# Side-chain substitutions in a nanobody against a Lactobacillaceae acylphosphatase

Target, acylphosphatase from Lactobacillaceae: MQSINLKVTGTVQGVGFRFSTLQLARKFNLTGFVANESDGSVYIEAQGAEADLEQFATAIKHSPSPFARINQVTINQQPNQPFTNFDIR

Starting nanobody (both chains numbered sequentially): QVQLQESGGGLVAAGGSLRLSCAASGNTFNIHEMGWYRQAPGKERELVASITTSGYTIYADSVKGRFTISRDNAKNTVYLAMASLKPEDTAVYYCAADEFDLGKPVELRGGEFDYWGQGTQVTVSS

Predicted starting complex, target first:
Amino acid sequence: MQSINLKVTGTVQGVGFRFSTLQLARKFNLTGFVANESDGSVYIEAQGAEADLEQFATAIKHSPSPFARINQVTINQQPNQPFTNFDIR
Amino acid sequence: QVQLQESGGGLVAAGGSLRLSCAASGNTFNIHEMGWYRQAPGKERELVASITTSGYTIYADSVKGRFTISRDNAKNTVYLAMASLKPEDTAVYYCAADEFDLGKPVELRGGEFDYWGQGTQVTVSS
């Protein structure tokens, strides 16, 4: 069980990216959340098995939404969180 | 440092098959994603297929059902089996590989990989 945060830059707001991220997280059985940030980026916290997190990050890098353009994904480990589901915030 | 060695490109008639190989050598400990990109003249480089060490695969829609990516983790080698080839598949095909280690801060860039091969030409004649 690991927890990570991701900051995703590019054309990622207003393009269905948060909804696509939710679907992706459910596919990989991850808990956490995805949120738009005021600087135009998308912030994600995701928690689950290491292999699932690696697949999730790979899928994010290649864009889960056909209208999004991914510039950069910055990923850091964080302490485990008391997440029970995956939400859009 | 990682080096990628591609092989298997060439000229083939439409409807034919080719199998590309790419071996990674050097410091391959943290190599996680390996894959294939292609670039036709005057077009942007596009993802064809990729595969992770755990076997998660991604395919471009234009090749789904015709191309199969596979990987031998022990040899750090990725393969692309290409069937039912079309003239539109004509391009230089590049092997690519990324490192991924959650024990450290990770930075991924869209459309970029840490390591790229030199490319191998695939030409599909009509």

All structures and effects on binding described here came from computation, and none was measured experimentally.

## R109Q and G110I

Combining R109Q and G110I in CDR3 made the nanobody less likely to bind, by the model. Gln109, like the arginine, only grazed the target. Ile110 kept glycine's backbone hydrogen bond to target Asn71 and added contacts with Lys61, Ile70 and Val73, but binder Leu102 lost its backbone bond to target Gln77. The starting design remained the baseline.

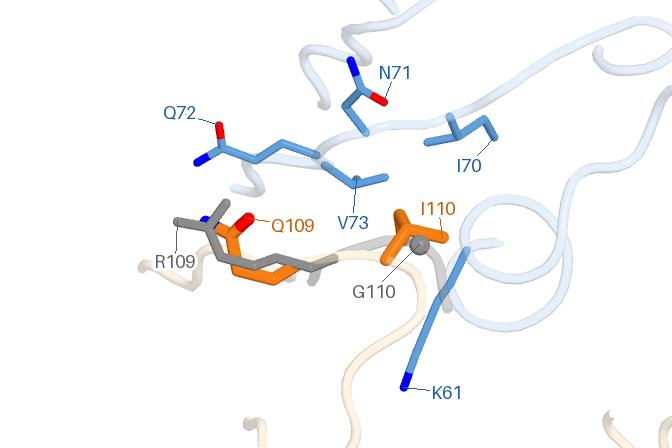
G110I and R109Q near target Lys61, Ile70, Asn71, Gln72 and Val73, with old side chains gray, new ones orange and target residues blue. Here and below, any dashes link polar atoms that lie close in one sampled model; the text goes by what most predictions agree on, which may be fewer bonds.

## K104R

K104R, also in CDR3, left the predicted likelihood of binding about the same. The lysine had brushed target Ile75 and the arginine made no lasting contact, suggesting that neither contributed much. Lys104 was retained.

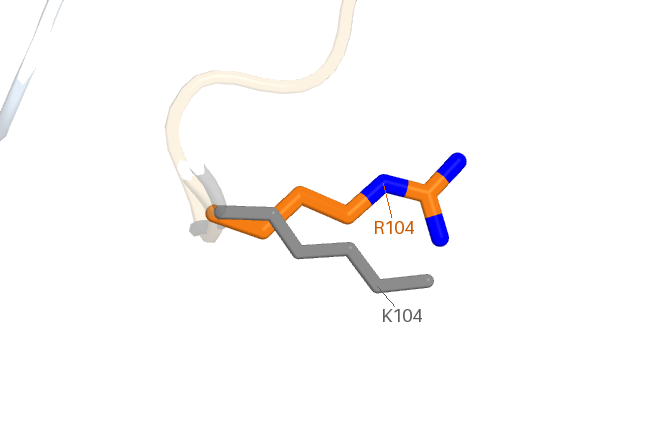
K104R, with no target residue near enough to be drawn.

## I58S

With I58S in CDR2, the model judged binding less likely. The isoleucine had rested against target His62, which the small, polar serine scarcely reached. The loss of nonpolar surface against that ring probably explained the decline, and the baseline stood.

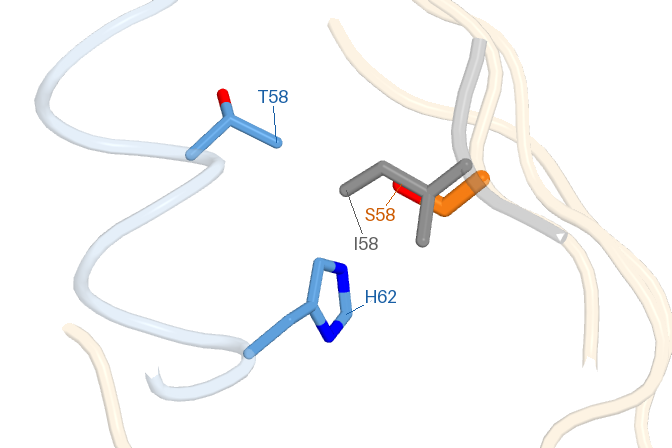
I58S beside target Thr58 and His62.

## D98E

The CDR3 substitution D98E gave a variant more likely to bind, by the model, and it became the baseline. Both acids formed a salt bridge with target Lys61, but glutamate's extra methylene may have allowed a more comfortable geometry. Binder His32 also gained hydrogen bonds to target Glu54 and Thr58.

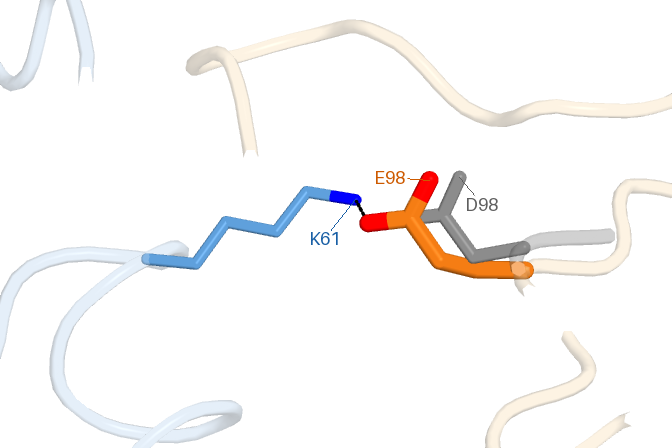
D98E beside target Lys61.

## I58T and P105A

Pairing I58T in CDR2 with P105A in CDR3 made predicted binding far less likely. Thr58 of the binder still met target His62, and Ala105, like the proline, lay only loosely against target Ile75 and Asn76. These contacts did not explain the drop, and neither substitution was kept.

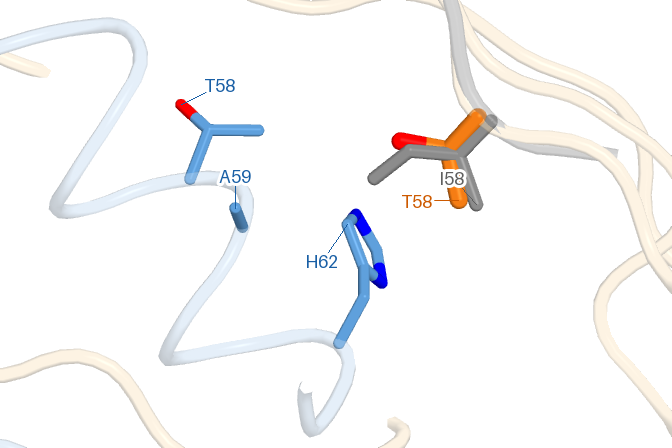
I58T near target Thr58, Ala59 and His62.

## L108Y

The model rated the CDR3 variant L108Y far less likely to bind. The leucine had fitted against target Ala57 and Lys61. Tyrosine preserved the backbone pairing with target Val73 but lost Ala57, while binder Glu98 lost its salt bridge and binder Val106 its side-chain contact with target Ile75. The larger ring seemed to disrupt its surroundings, so leucine stayed.

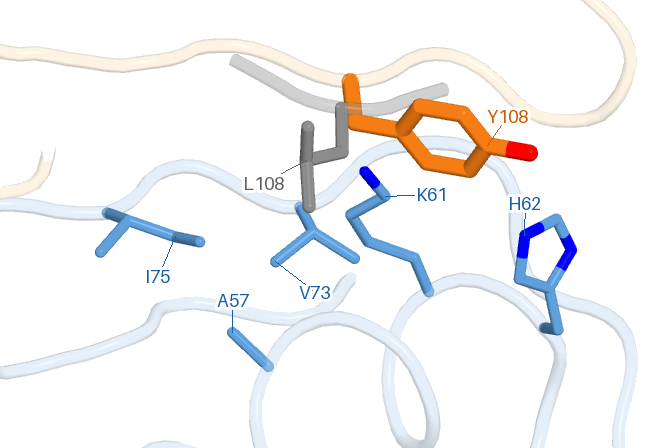
L108Y among target Ala57, Lys61, His62, Val73 and Ile75.

## I58T

On its own, I58T left the nanobody less likely to bind in the model and was discarded. Threonine still touched target His62 but, like serine, offered less hydrophobic surface than isoleucine, a plausible cause in both cases. The steeper fall of the earlier pair suggested that P105A had added a cost in that setting.

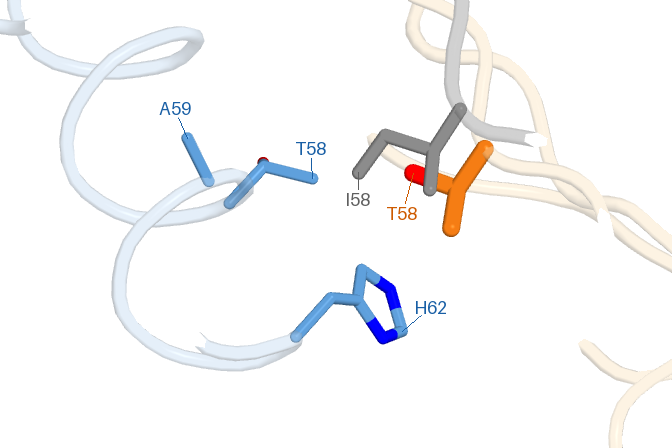
I58T alone, with target Thr58, Ala59 and His62.

## P105E

Binding became more likely, by the model, with P105E in CDR3. Where proline had made only glancing contact, glutamate lay against target Thr74 and Asn76 and hydrogen-bonded to the latter. Its longer, polar side chain apparently suited this part of the strand, even though binder Leu102 lost its backbone bond to target Gln77. Glu105 joined Glu98 in the baseline.

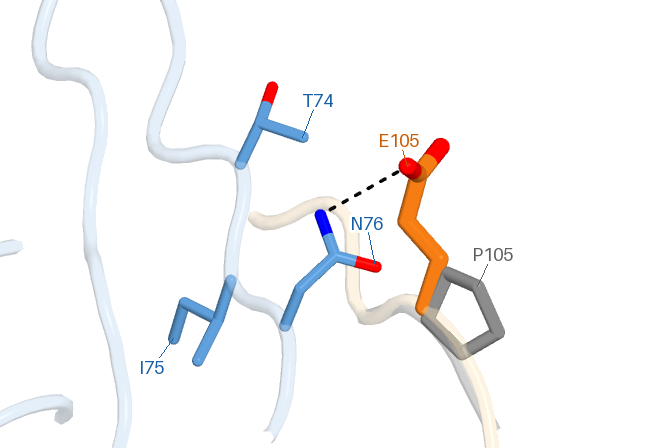
P105E alongside target Thr74, Ile75 and Asn76.

## S50Y and E105Q

Together, S50Y in CDR2 and E105Q in CDR3 lowered the modelled likelihood of binding. Gln105 reproduced the glutamate's contacts. Tyr50 reached target Thr58 and His62, where serine had only skimmed His62, but binder Ile58 lost that histidine and binder Phe100 lost target Ala57 and Ile75. Crowding by tyrosine was plausible, although it could not be separated from the loss of charge. The baseline was unchanged.

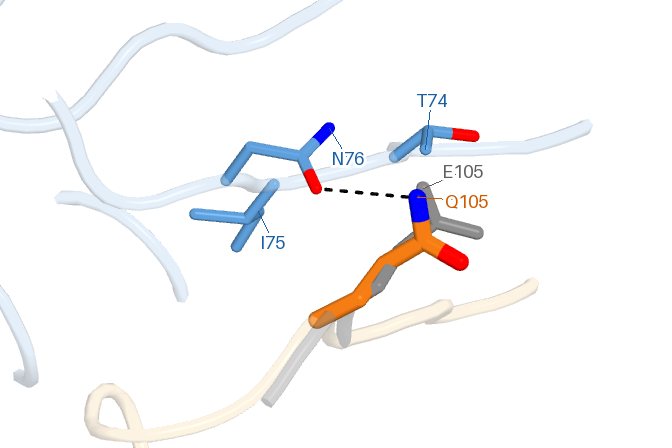
E105Q alongside target Thr74, Ile75 and Asn76.

## H32N and V106I

The variant carrying H32N in CDR1 and V106I in CDR3 was more likely to bind, according to the model, and both were carried forward. Asn32 stayed against target Glu54 but lacked histidine's hydrogen bonds to Glu54 and Thr58. Ile106 kept valine's backbone and side-chain contacts with target Ile75. Elsewhere, binder Leu102 gained target Glu50 and binder Phe100 lost Ile75. The contacts gave no clear reason for the improvement, and neither substitution could be credited alone.

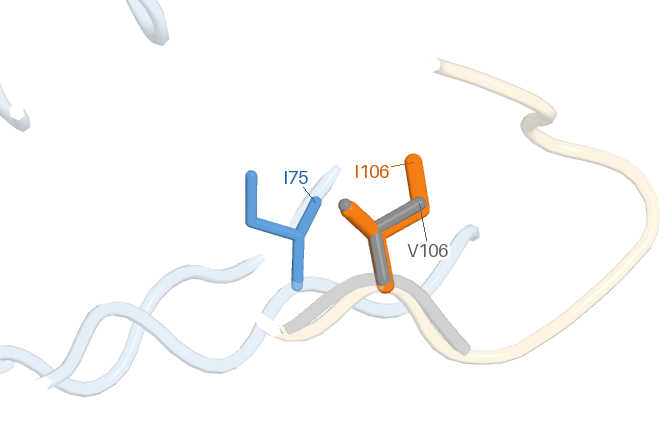
V106I against target Ile75.

## E33T and S50L

E33T in CDR1 with S50L in CDR2 made binding far less likely in the prediction. Glu33 had formed a salt bridge with target Lys61 and a hydrogen bond to His62, whereas the short, neutral threonine merely grazed target Thr58. Leu50 gained contact with His62 as the binder's framework residue Leu47 lost it. The missing polar bonds were a likely cause, though not an isolated one, and the pair was dropped.

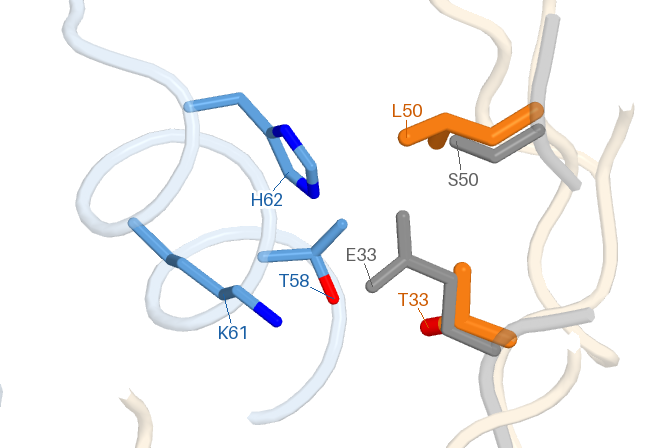
E33T and S50L facing target Thr58, Lys61 and His62.

## F100L

By the model, F100L in CDR3 was less likely to bind than the baseline. Phenylalanine had spanned target Glu54 and Ala57, but leucine reached only Glu54. Binder Leu108 also lost Ala57, and binder Glu105 lost its hydrogen bond to target Asn76. The broad aromatic ring appeared to cover this helix surface better and was retained.

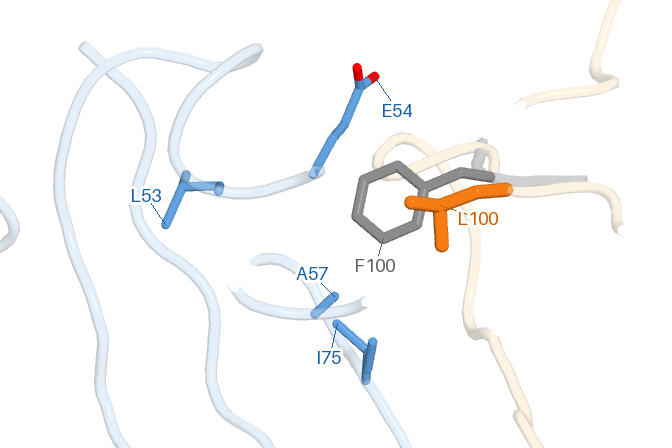
F100L near target Leu53, Glu54, Ala57 and Ile75.

## N32L

Introducing N32L into CDR1 produced a design that the model found far less likely to bind. Leucine touched target Glu54 as asparagine had, while binder Leu108 lost target Ala57 and Ile75. A purely hydrocarbon side chain may have suited the acidic neighbor less well than polar asparagine or histidine. Asn32 remained.

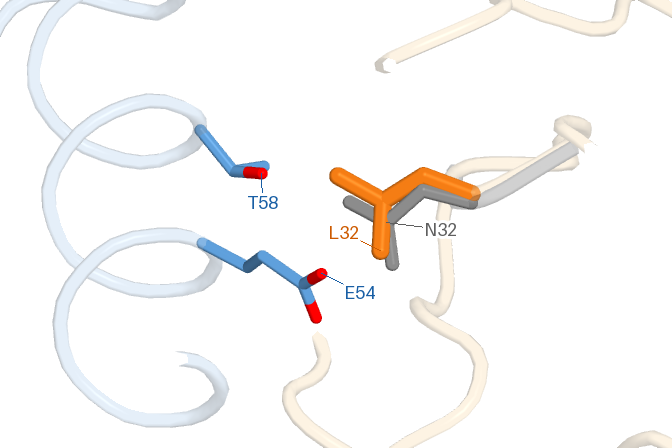
N32L beside target Glu54 and Thr58.

## E98L and L102I

Predicted binding was far less likely after the CDR3 substitutions E98L and L102I. Leu98 still touched target Lys61 but could not form a salt bridge. Ile102 kept target Glu50 and exchanged Gln2 for Ile4, Leu53 and Ile75, while binder Asp101 came close to the like-charged Glu50. Lost attraction and new repulsion may both have outweighed the added hydrophobic contact. Neither change was adopted.

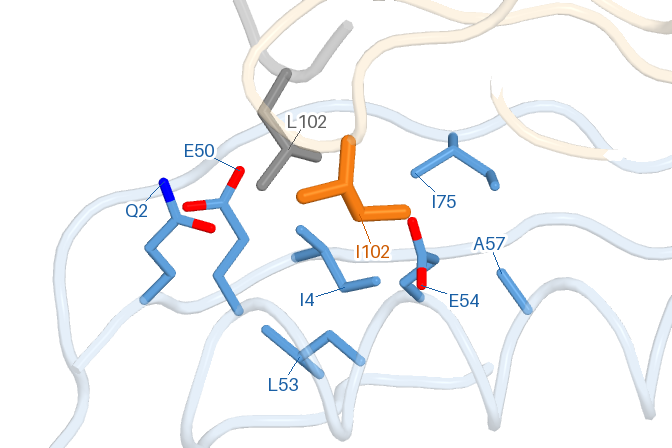
L102I among target Gln2, Ile4, Glu50, Leu53, Glu54, Ala57 and Ile75.

## S54E and F113I

The model placed the combination of S54E in CDR2 and F113I in CDR3 far below the baseline in likelihood of binding. Binder Ser54 had hydrogen-bonded to target Gln55, whereas glutamate lay against Ala51 and Gln55 without that bond. Ile113 lost phenylalanine's contact with target His62 and found no steady replacement. Either loss could have mattered, and both original residues were kept.

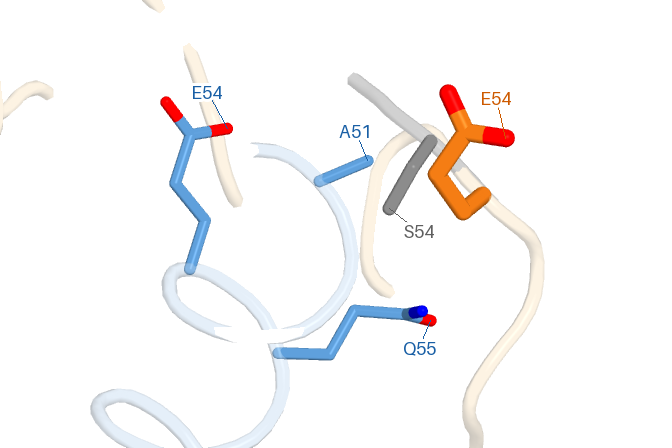
S54E near target Ala51, Glu54 and Gln55.

## L102Y

L102Y in CDR3 rendered the nanobody far less likely to bind, by the model. Leucine had contacted target Gln2 and Glu50. Tyrosine hydrogen-bonded to Gln2 and lay along target Ile75, Asn76 and Gln77, and binder Gly103 gained backbone bonds to that strand. However, binder Glu33, Leu47 and Phe100 lost contacts with target Thr58, His62 and Glu54, respectively. The ring seemed to favor the strand at the expense of the helix, and it was not adopted.

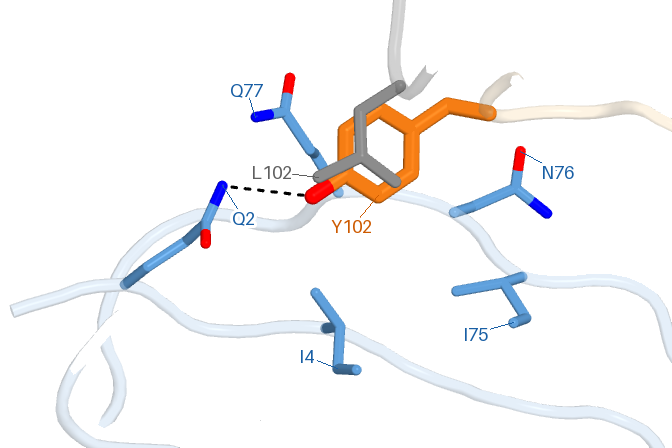
L102Y near target Gln2, Ile4, Ile75, Asn76 and Gln77, with the old binder laid onto the new pose.

## I106F

With I106F in CDR3, the computed likelihood of binding fell. Phenylalanine kept both the backbone bond and the side-chain contact with target Ile75, but binder Phe100 lost target Ala57. The ring may have been too bulky for a site that accommodated valine and isoleucine, so the baseline was retained.

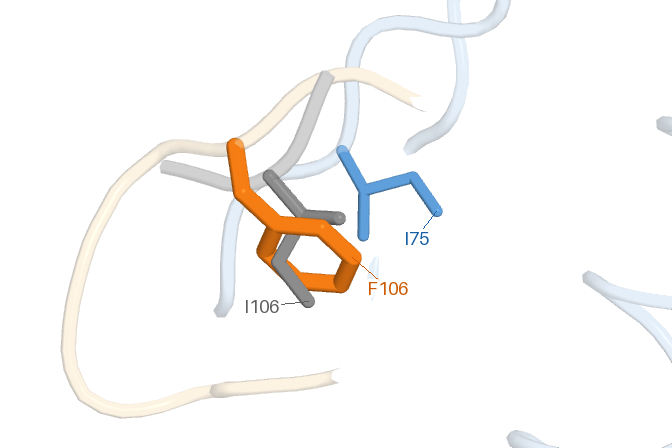
I106F against target Ile75.

## The resulting design

The best design carried H32N, D98E, P105E and V106I. By the model, it was far more likely to bind than the starting nanobody, and its interface was predicted with confidence.

Final sequence: QVQLQESGGGLVAAGGSLRLSCAASGNTFNINEMGWYRQAPGKERELVASITTSGYTIYADSVKGRFTISRDNAKNTVYLAMASLKPEDTAVYYCAAEEFDLGKEIELRGGEFDYWGQGTQVTVSS

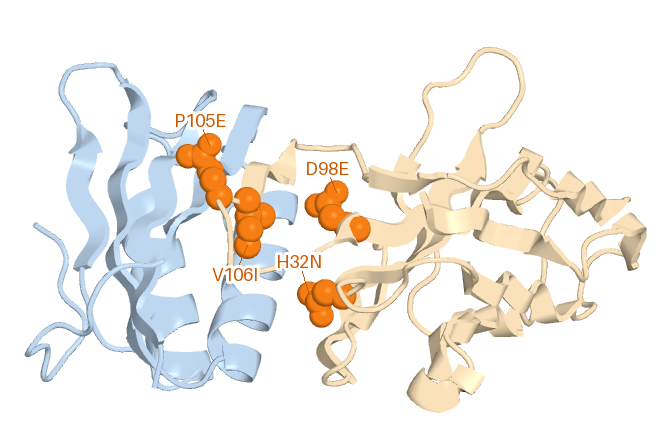
The final complex, with the target pale blue, the binder pale orange and the side chains that differ from the start shown as orange spheres.

## What the predictions favored

On the target's helix, the predictions favored acids at binder positions 33 and 98 to pair with target Lys61, with glutamate preferred to aspartate at 98. Target His62 was surrounded by binder Leu47, Ile58 and Phe113, and smaller, polar residues at 58 fared worse. Binder Phe100 covered target Glu54 and Ala57, with polar Asn32 alongside Glu54. Binder Ser54 hydrogen-bonded to target Gln55, next to the broad contact made by Tyr56.

Along the target's strand, the favored arrangement paired the backbones of binder residues 106, 108 and 110 with target Ile75, Val73 and Asn71. Aliphatic side chains suited binder positions 102, 106 and 108, and glutamate at 105 reached target Thr74 and Asn76.

The predictions argued against aromatic rings at binder positions 102, 106 and 108, and against leucine at 32 or 100. Removing either acid near target Lys61 or enlarging binder Ser50 also fared poorly, although these changes were only tested in pairs. New contacts often failed to help when established ones were lost elsewhere.